The target was bacterial 3-dehydroquinate dehydratase.

Target sequence: MRVLVIHGPNLQLLGTREPEIYGRTTLQAIDGRLRALGRALGAFVECRQSNHEGEIVAWIGAAPGQFDGLILNPAAYTHTSVAIRDALAAVGLPAVEVHLSNVHRREAFRRRSLVAPVVLGTVSGLGALGYELALVGLLAHLRGQAVADAFGGLAGDGGNSGAAGGFGKSGGENPALKAPELGEKNR

Starting nanobody (VHH), numbered sequentially along the chain: EVQLVESGGGLVQPGRSLTLSCAASGFTISSYSMTWYRQAPGKQRELVAFIIDDRTYSADSVKGRFTISRDNAKNSIYLQMNSLRPEDTALYYCAARRIIDFNIPRPQWYWGQGTQVTVSS

The two are predicted to dock like this:
Amino acid sequence: MRVLVIHGPNLQLLGTREPEIYGRTTLQAIDGRLRALGRALGAFVECRQSNHEGEIVAWIGAAPGQFDGLILNPAAYTHTSVAIRDALAAVGLPAVEVHLSNVHRREAFRRRSLVAPVVLGTVSGLGALGYELALVGLLAHLRGQAVADAFGGLAGDGGNSGAAGGFGKSGGENPALKAPELGEKNR
Amino acid sequence: EVQLVESGGGLVQPGRSLTLSCAASGFTISSYSMTWYRQAPGKQRELVAFIIDDRTYSADSVKGRFTISRDNAKNSIYLQMNSLRPEDTALYYCAARRIIDFNIPRPQWYWGQGTQVTVSS
């Protein structure tokens, strides 16, 4: 199971300036926690950031056959980019939209997401935790899991022990995630 | 059975034009998102262009030179490639996916086998 995390414009600044504590290390810390959580859940997590709409579209467009799902914080492109929306719709991979802040506390134009109609779901206003919650929800969706099974063993042993055992077996790349070498028959 | 068959590749000189075709069978393309990809030897596969409904997108590297189009009557998509450059040399292939259905945990993509485009003097 492979997940691509895309951070939109200016999110790189959260880790490179001396803002408040949440901003100073947040992007690197977010990515580190996502990779660690992915390993614990038997998934590979790749994280990318760009300020450029065309680069984000290219990454989304190239994701089929390389990734099973997406996590996207579109940042400033949330209410302006038809191109990102159309790329998500065109590739049709399950995607979860994430916002650090509660967008519904913002100006009215910031409450509208062009991305929301073409994603699986949205996590907003829970800060960096929102990415980890998005990853858990996305993986559960991809695996056809119930909510309790999605948290298997993480919530004090209430989950499926088979799912917990599967988490401990994440060691290598899944061969099914390789790009097609030749045009494969559609199955 | 779903099939996508590309054609129209070949050897061309820089600055020339070429039109690729992708003929679909086993489904009706009007209900699908259709995409052109390319892959050069030793490189990762990259998006070239896509069409969904009546909206199109071309990647920045080919914008203004390549145009995707769809002909529903022929159940085919096309890639018009103008002002070809040596860096456009790649295996070009199409892919199709049903428009979003989140009741399916892993959406299925259909892939063509590709047609080679070689741009050299």

All structures and binding effects described here were predicted by computation, and none was measured.

## Mutant 1: I52F, Y57F, I100P

For the I52F/Y57F/I100P mutant, predicted affinity fell far below that of the starting design. In the binder's CDR2, Ile52 had rested on target Ala89, and Tyr57 on target Val57 and Ala83; in CDR3, Ile100 had met target Ala89 and Gly92. The mutant could not be placed reliably, so the effects of added bulk, a missing hydroxyl and a stiffer loop could not be separated. The starting design was kept.

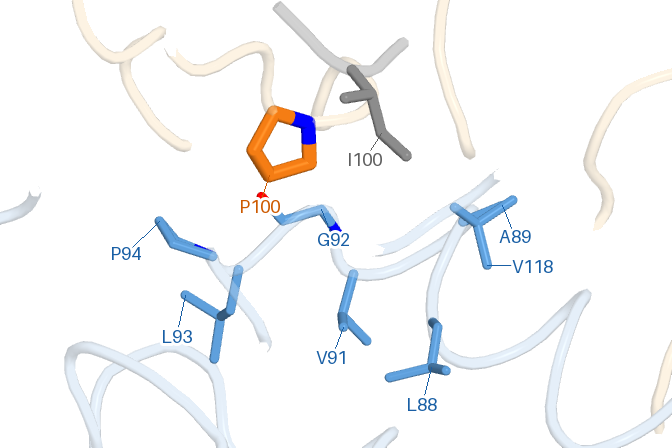
I100P is shown with the old side chain in gray, the new one in orange and target residues, including Ala89 and Gly92, in blue. Here and below, any dashes link polar atoms that lie close in one sampled model; a bond that most other predictions lack is treated as absent in the text.

## Mutant 2: I52V, F102I, W109L

With I52V, F102I and W109L present, the binder's modelled hold loosened greatly, and no dependable pose emerged. Each substitution shrank a hydrophobic side chain at the interface. In CDR3, Phe102 had covered target Val119 and Leu120, while Trp109 had lain against target Pro64 and Val91 and hydrogen-bonded to the Val91 backbone. A leucine side chain cannot make that bond, which may have contributed.

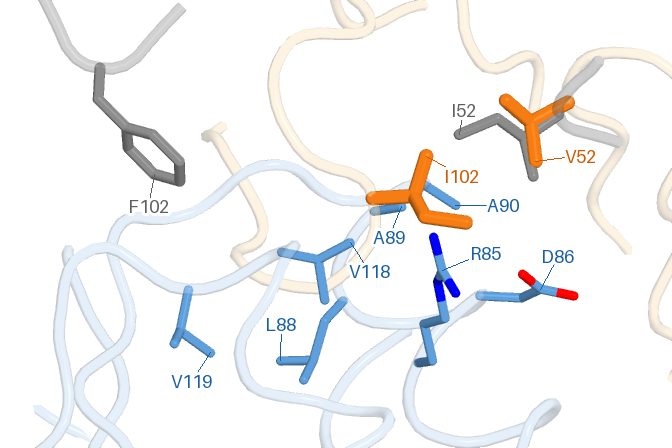
F102I and I52V are shown with target Asp86, Ala89, Val118 and Val119.

## Mutant 3: R55N, Y57D, Y110R

Introducing R55N, Y57D and Y110R sharply decreased predicted affinity and left the pose uncertain. Binder Arg55, in CDR2, had formed a salt bridge with target Asp86, despite lying near target Arg85. Removing that charge while placing an acid by the target's nonpolar Val57 and Ala83 plausibly hurt. Binder Tyr110, in CDR3, had made no consistent contact.

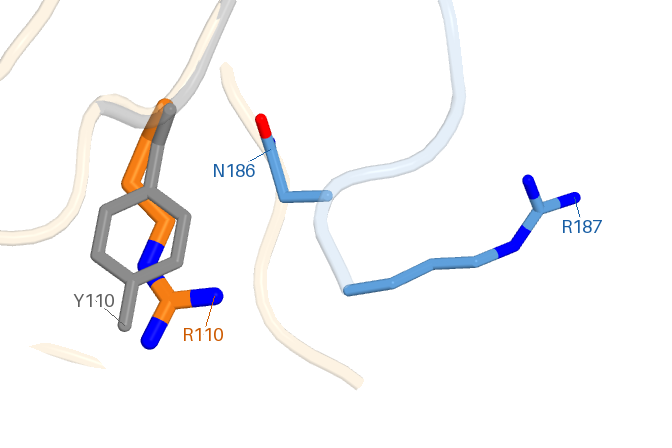
Y110R is shown beside target Asn186 and Arg187.

## Mutant 4: D101I, F102I, I104N

For the CDR3 mutant D101I/F102I/I104N, predicted affinity rose above that of the starting design. Binder position 101 had no lasting contact before or after. Ile102 gave up phenylalanine's packing on target Val119 and Leu120 and only grazed Leu120 and His141, while binder position 104 remained peripheral. Binder Pro105 gained packing against target His141, but the contacts did not clearly explain the improvement. This became the best design so far.

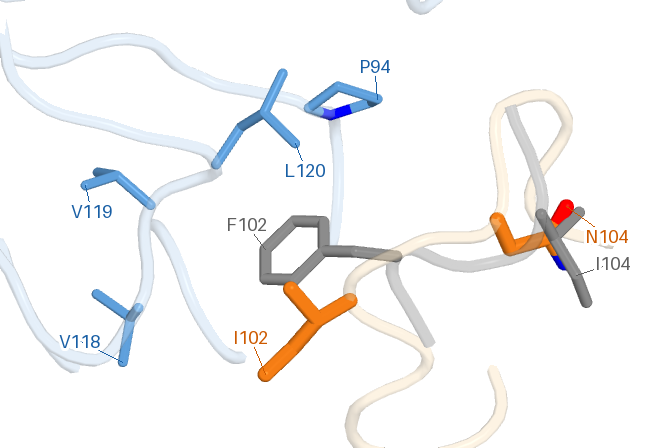
F102I and I104N are shown with target Pro94, Val118, Val119 and Leu120.

## Mutant 5: S33R, Y57H, P105E

With S33R, Y57H and P105E in place, the predicted hold was far looser than for the best design so far, with no trustworthy pose. Binder Ser33, in CDR1, had sat against target Ala90 and hydrogen-bonded to its backbone, where arginine may not have fitted. The other substitutions put more polar groups where binder Tyr57 had met target Val57 and Ala83, and binder Pro105 had met target His141 and Leu142.

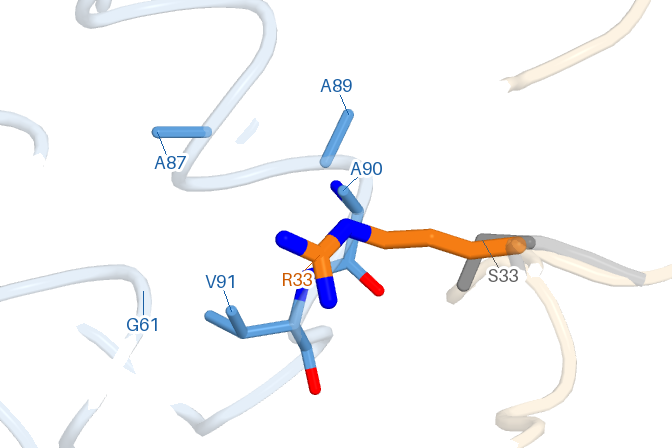
S33R is shown near target Ala87, Ala90 and Val91.

## Mutant 6: R97G

Introducing R97G into CDR3 decreased predicted affinity. Binder Arg97 had hydrogen-bonded to the backbone of target Ala89, Ala90 and Val91 and packed against Val91 and Gly92. Glycine merely brushed Ala90, the pose shifted, and binder Tyr57 lost its contact with target Ala83. Either the missing side chain or glycine's extra flexibility could have been responsible. Arginine was retained.

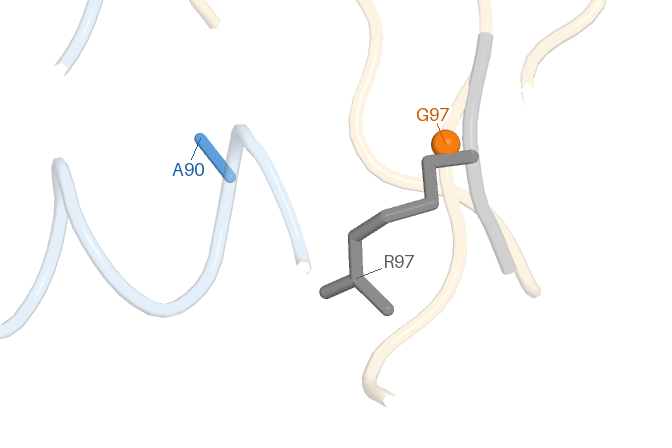
R97G is shown next to target Ala90.

## Mutant 7: F50R, R97L, N103Q

For the F50R/R97L/N103Q mutant, computed affinity fell steeply, and the binding position was unresolved. Binder Phe50, in CDR2, had covered target Asp86, Ala87 and Ala90; despite the acid, this alanine-rich patch may suit a flat ring better than a charge. Leucine could not reproduce the hydrogen bonds of binder Arg97, while CDR3 Asn103 had only skimmed target Leu120 and His141. No single cause was isolated.

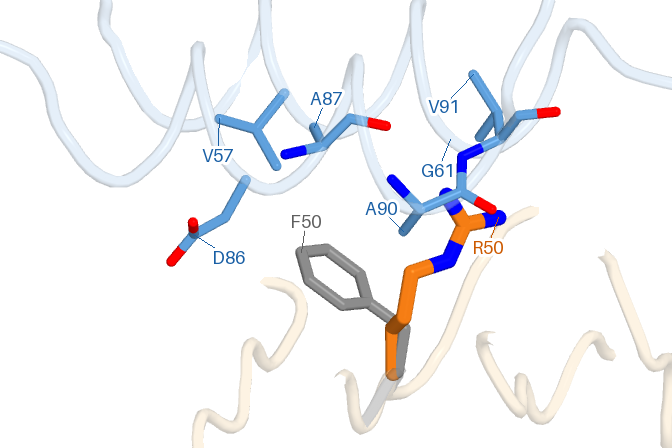
F50R is shown with target Asp86, Ala87 and Ala90.

## Mutant 8: R55T

With R55T alone, the binder's modelled hold loosened drastically, and no reliable complex was obtained. Binder Arg55 had both packed against target Asp86 and paired with its charge. Threonine is short and neutral, so losing that interaction was the likely cause.

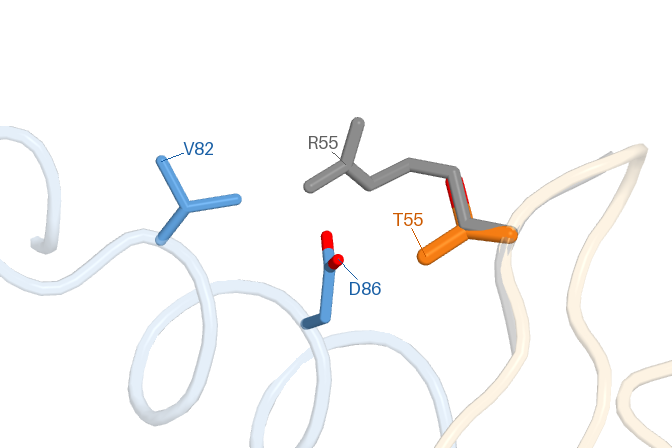
R55T is shown beside target Val82 and Asp86.

## Mutant 9: P105Q, P107H, W109Y

Introducing P105Q, P107H and W109Y into CDR3 greatly decreased predicted affinity and gave no settled pose. Binder Pro105 had leaned on target His141 and Leu142, Pro107 had lightly touched target Gly92, and Trp109 had covered target Pro64 and Val91. Replacing the prolines may have relaxed the loop just as its aromatic contact shrank.

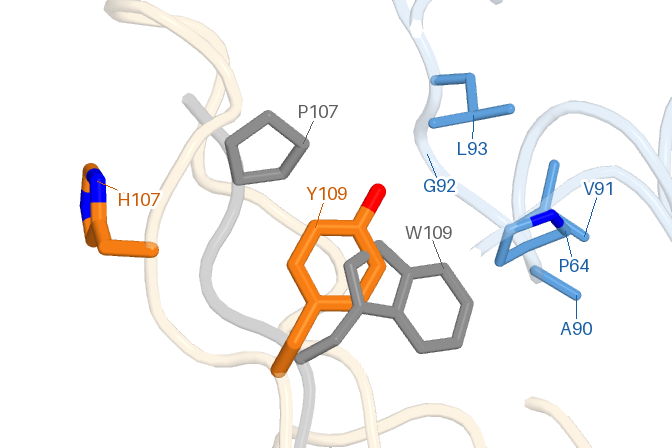
W109Y and P107H are shown with target Pro64, Val91 and Gly92.

## Mutant 10: I52Y, R55H, W109Y

For the I52Y/R55H/W109Y mutant, predicted affinity fell relative to the best design so far. Binder Tyr52 kept contact with target Ala89 and Ala90 and added Asp86. Binder Tyr109 stayed on target Pro64 and Val91, reached Leu177 and hydrogen-bonded to the Val91 backbone. Binder His55, however, offered target Asp86 a hydrogen bond in place of the salt bridge, a loss that may have outweighed the added packing.

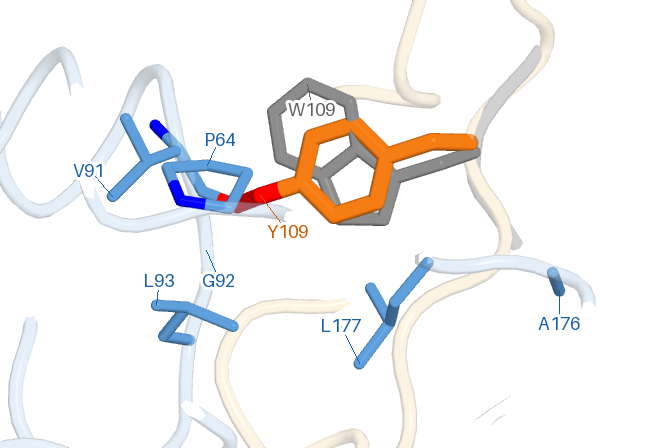
W109Y is shown among target Pro64, Val91 and Leu177.

## Mutant 11: I100G

With I100G present, the binder's predicted hold tightened greatly. Binder Ile100 had no persistent contact in the best design so far, and glycine made none either. Nearby, though, binder Asn103 gained a backbone-to-backbone hydrogen bond with target Gly92, packing against Pro94 and a hydrogen bond to the Ala95 backbone. Glycine probably let CDR3 bend closer to the target. The substitution was carried forward.

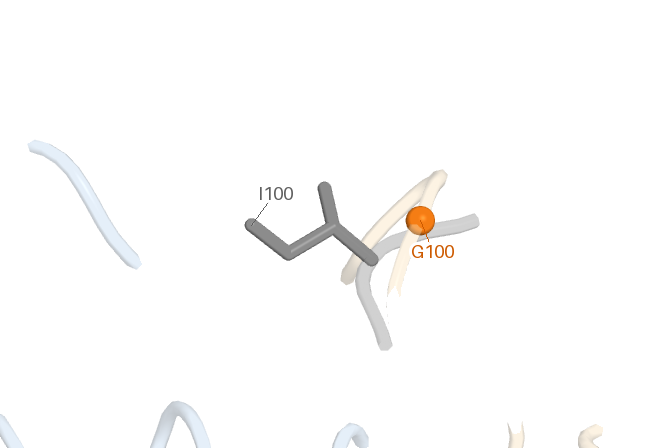
I100G is shown with no target residue near enough to be drawn.

## Mutant 12: R97A

Introducing R97A left predicted affinity about unchanged. Alanine lost arginine's hydrogen bonds and only grazed target Ala90 and Val91, and binder Asn103 lost its new contacts with target Gly92, Pro94 and Ala95. The contacts did not explain this tolerance. The contrast with R97G could have reflected alanine's firmer backbone or the presence of binder Gly100. The best design so far kept Arg97.

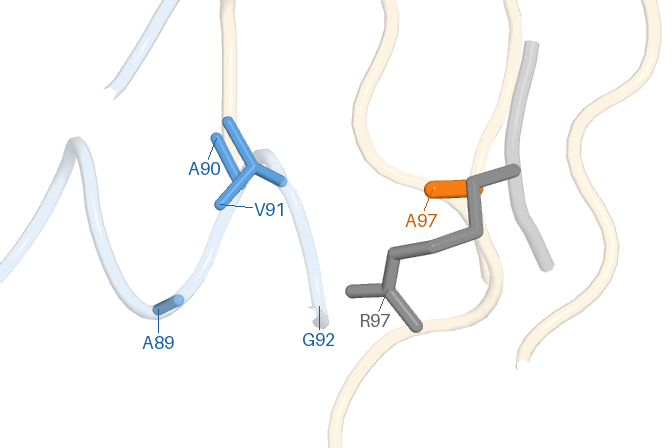
R97A is shown with target Ala89, Ala90, Val91 and Gly92.

## Mutant 13: I101D, I102Y, N103S

For the I101D/I102Y/N103S mutant, computed affinity rose. Binder Ile102 had packed only against target Val118, whereas the larger tyrosine also reached Ala89 and Gly92. Binder Ser103 kept a backbone hydrogen bond to target His141 but shed asparagine's other contacts, and the restored Asp101 had no steady partner. Binder Ile52 gained contact with target Asp86, and binder Arg97 moved its hydrogen bonding to the backbone of target Gly92. Broader packing may have offset the lost bonds, though no substitution was tested alone. All three were carried forward.

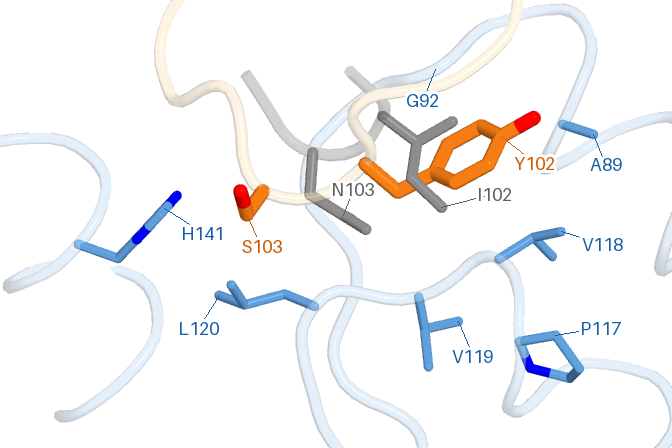
N103S and I102Y are shown with target Ala89, Gly92, Val118 and His141.

## Mutant 14: R55L, Y102W, R106E

With R55L, Y102W and R106E present, the modelled hold loosened severely, leaving no credible pose. Leucine could not form the salt bridge to target Asp86, echoing R55T. Tryptophan may also have crowded the space between target Ala89, Gly92 and Val118. The charge reversal affected CDR3 Arg106, which had scarcely reached target Leu142.

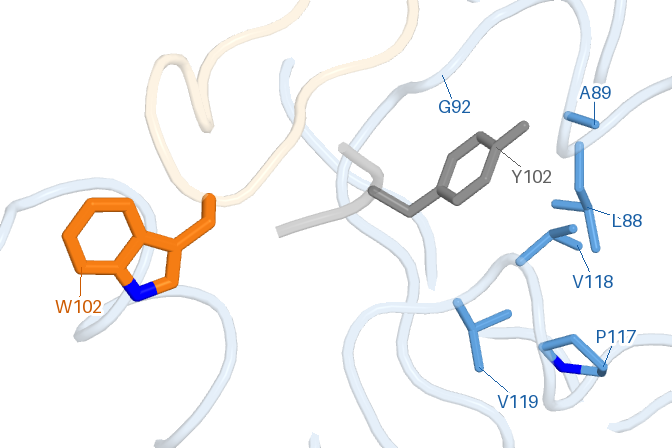
Y102W is shown near target Ala89, Gly92 and Val118.

## Mutant 15: Y102F, N104M, W109V

Introducing Y102F, N104M and W109V greatly decreased predicted affinity and shifted the pose. Binder Val109 kept none of tryptophan's contacts with target Pro64 and Val91, plausibly the main cost. Binder Phe102 stayed on target Ala89 and Val118 but lost Gly92, and binder Arg97 moved from Gly92 to target Pro64 and Val91. A new backbone hydrogen bond from binder Met104 to target His141 did not compensate.

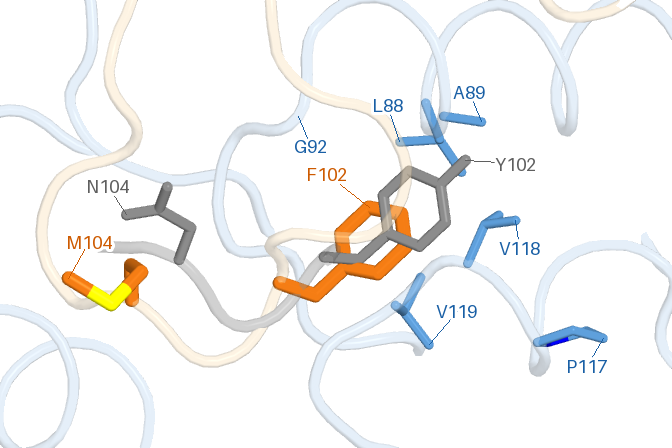
Y102F and N104M are shown with target Ala89, Gly92 and Val118.

## Mutant 16: S33G, I52M, Q108S

For the S33G/I52M/Q108S mutant, predicted affinity fell far below that of the best design so far, and placement was unreliable. Glycine removed the binder Ser33 side chain that had bonded to target Ala90, while flexible methionine replaced the branched isoleucine seated on target Asp86, Ala89 and Ala90. Either seemed a likelier cause than the change to CDR3 Gln108, which had made no regular contact.

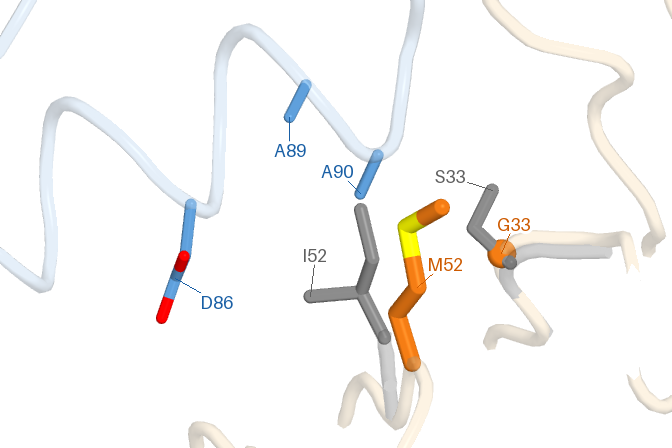
I52M and S33G are shown with target Asp86, Ala89 and Ala90.

## The resulting design and its interface

Mutant 13 was the best design overall and was predicted to bind far better than the starting nanobody. Its net substitutions, all in CDR3, were I100G, F102Y, N103S and I104N.

Final sequence: EVQLVESGGGLVQPGRSLTLSCAASGFTISSYSMTWYRQAPGKQRELVAFIIDDRTYSADSVKGRFTISRDNAKNSIYLQMNSLRPEDTALYYCAARRIGDYSNPRPQWYWGQGTQVTVSS

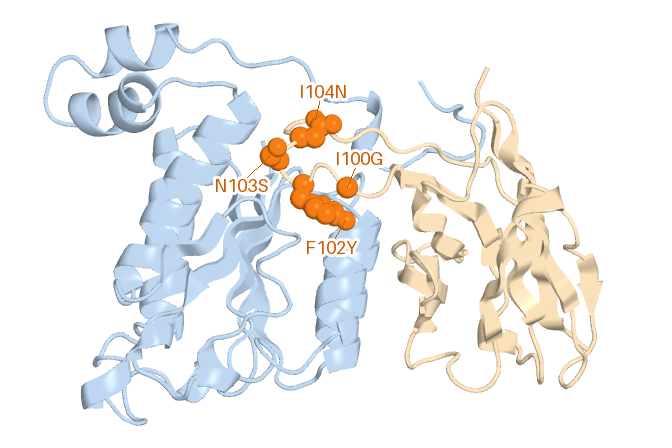
The whole complex is shown with the target in pale blue, the binder in pale orange and side chains differing from the start as orange spheres.

The predictions favored a binder that covered the small, mostly nonpolar residues of the target's helices and answered target Asp86 with a long, positive side chain. Binder Arg55 filled that role, and every mutant replacing it fared worse. They also favored a small hydrogen-bonding residue at binder position 33, aromatic rings at 50 and 57, isoleucine at 52, prolines at 105 and 107, and tryptophan at 109 against target Pro64 and Val91, although these positions were changed only in combinations. Binder framework residues Tyr37, Arg45, Leu47 and Trp111 met the target around Gly61 and Pro64 but were never varied.

Within CDR3, the predictions favored glycine at 100 and, alongside Asp101 and Ser103, a tyrosine at 102 spanning target Ala89, Gly92 and Val118. Binder position 97 tolerated alanine in one background but suffered with glycine in another, so its hydrogen bonds alone were a poor guide. The predictions argued against removing the positive charge at binder position 55 and, less directly, against shrinking Trp109 or placing charges at binder positions 33, 50 and 57.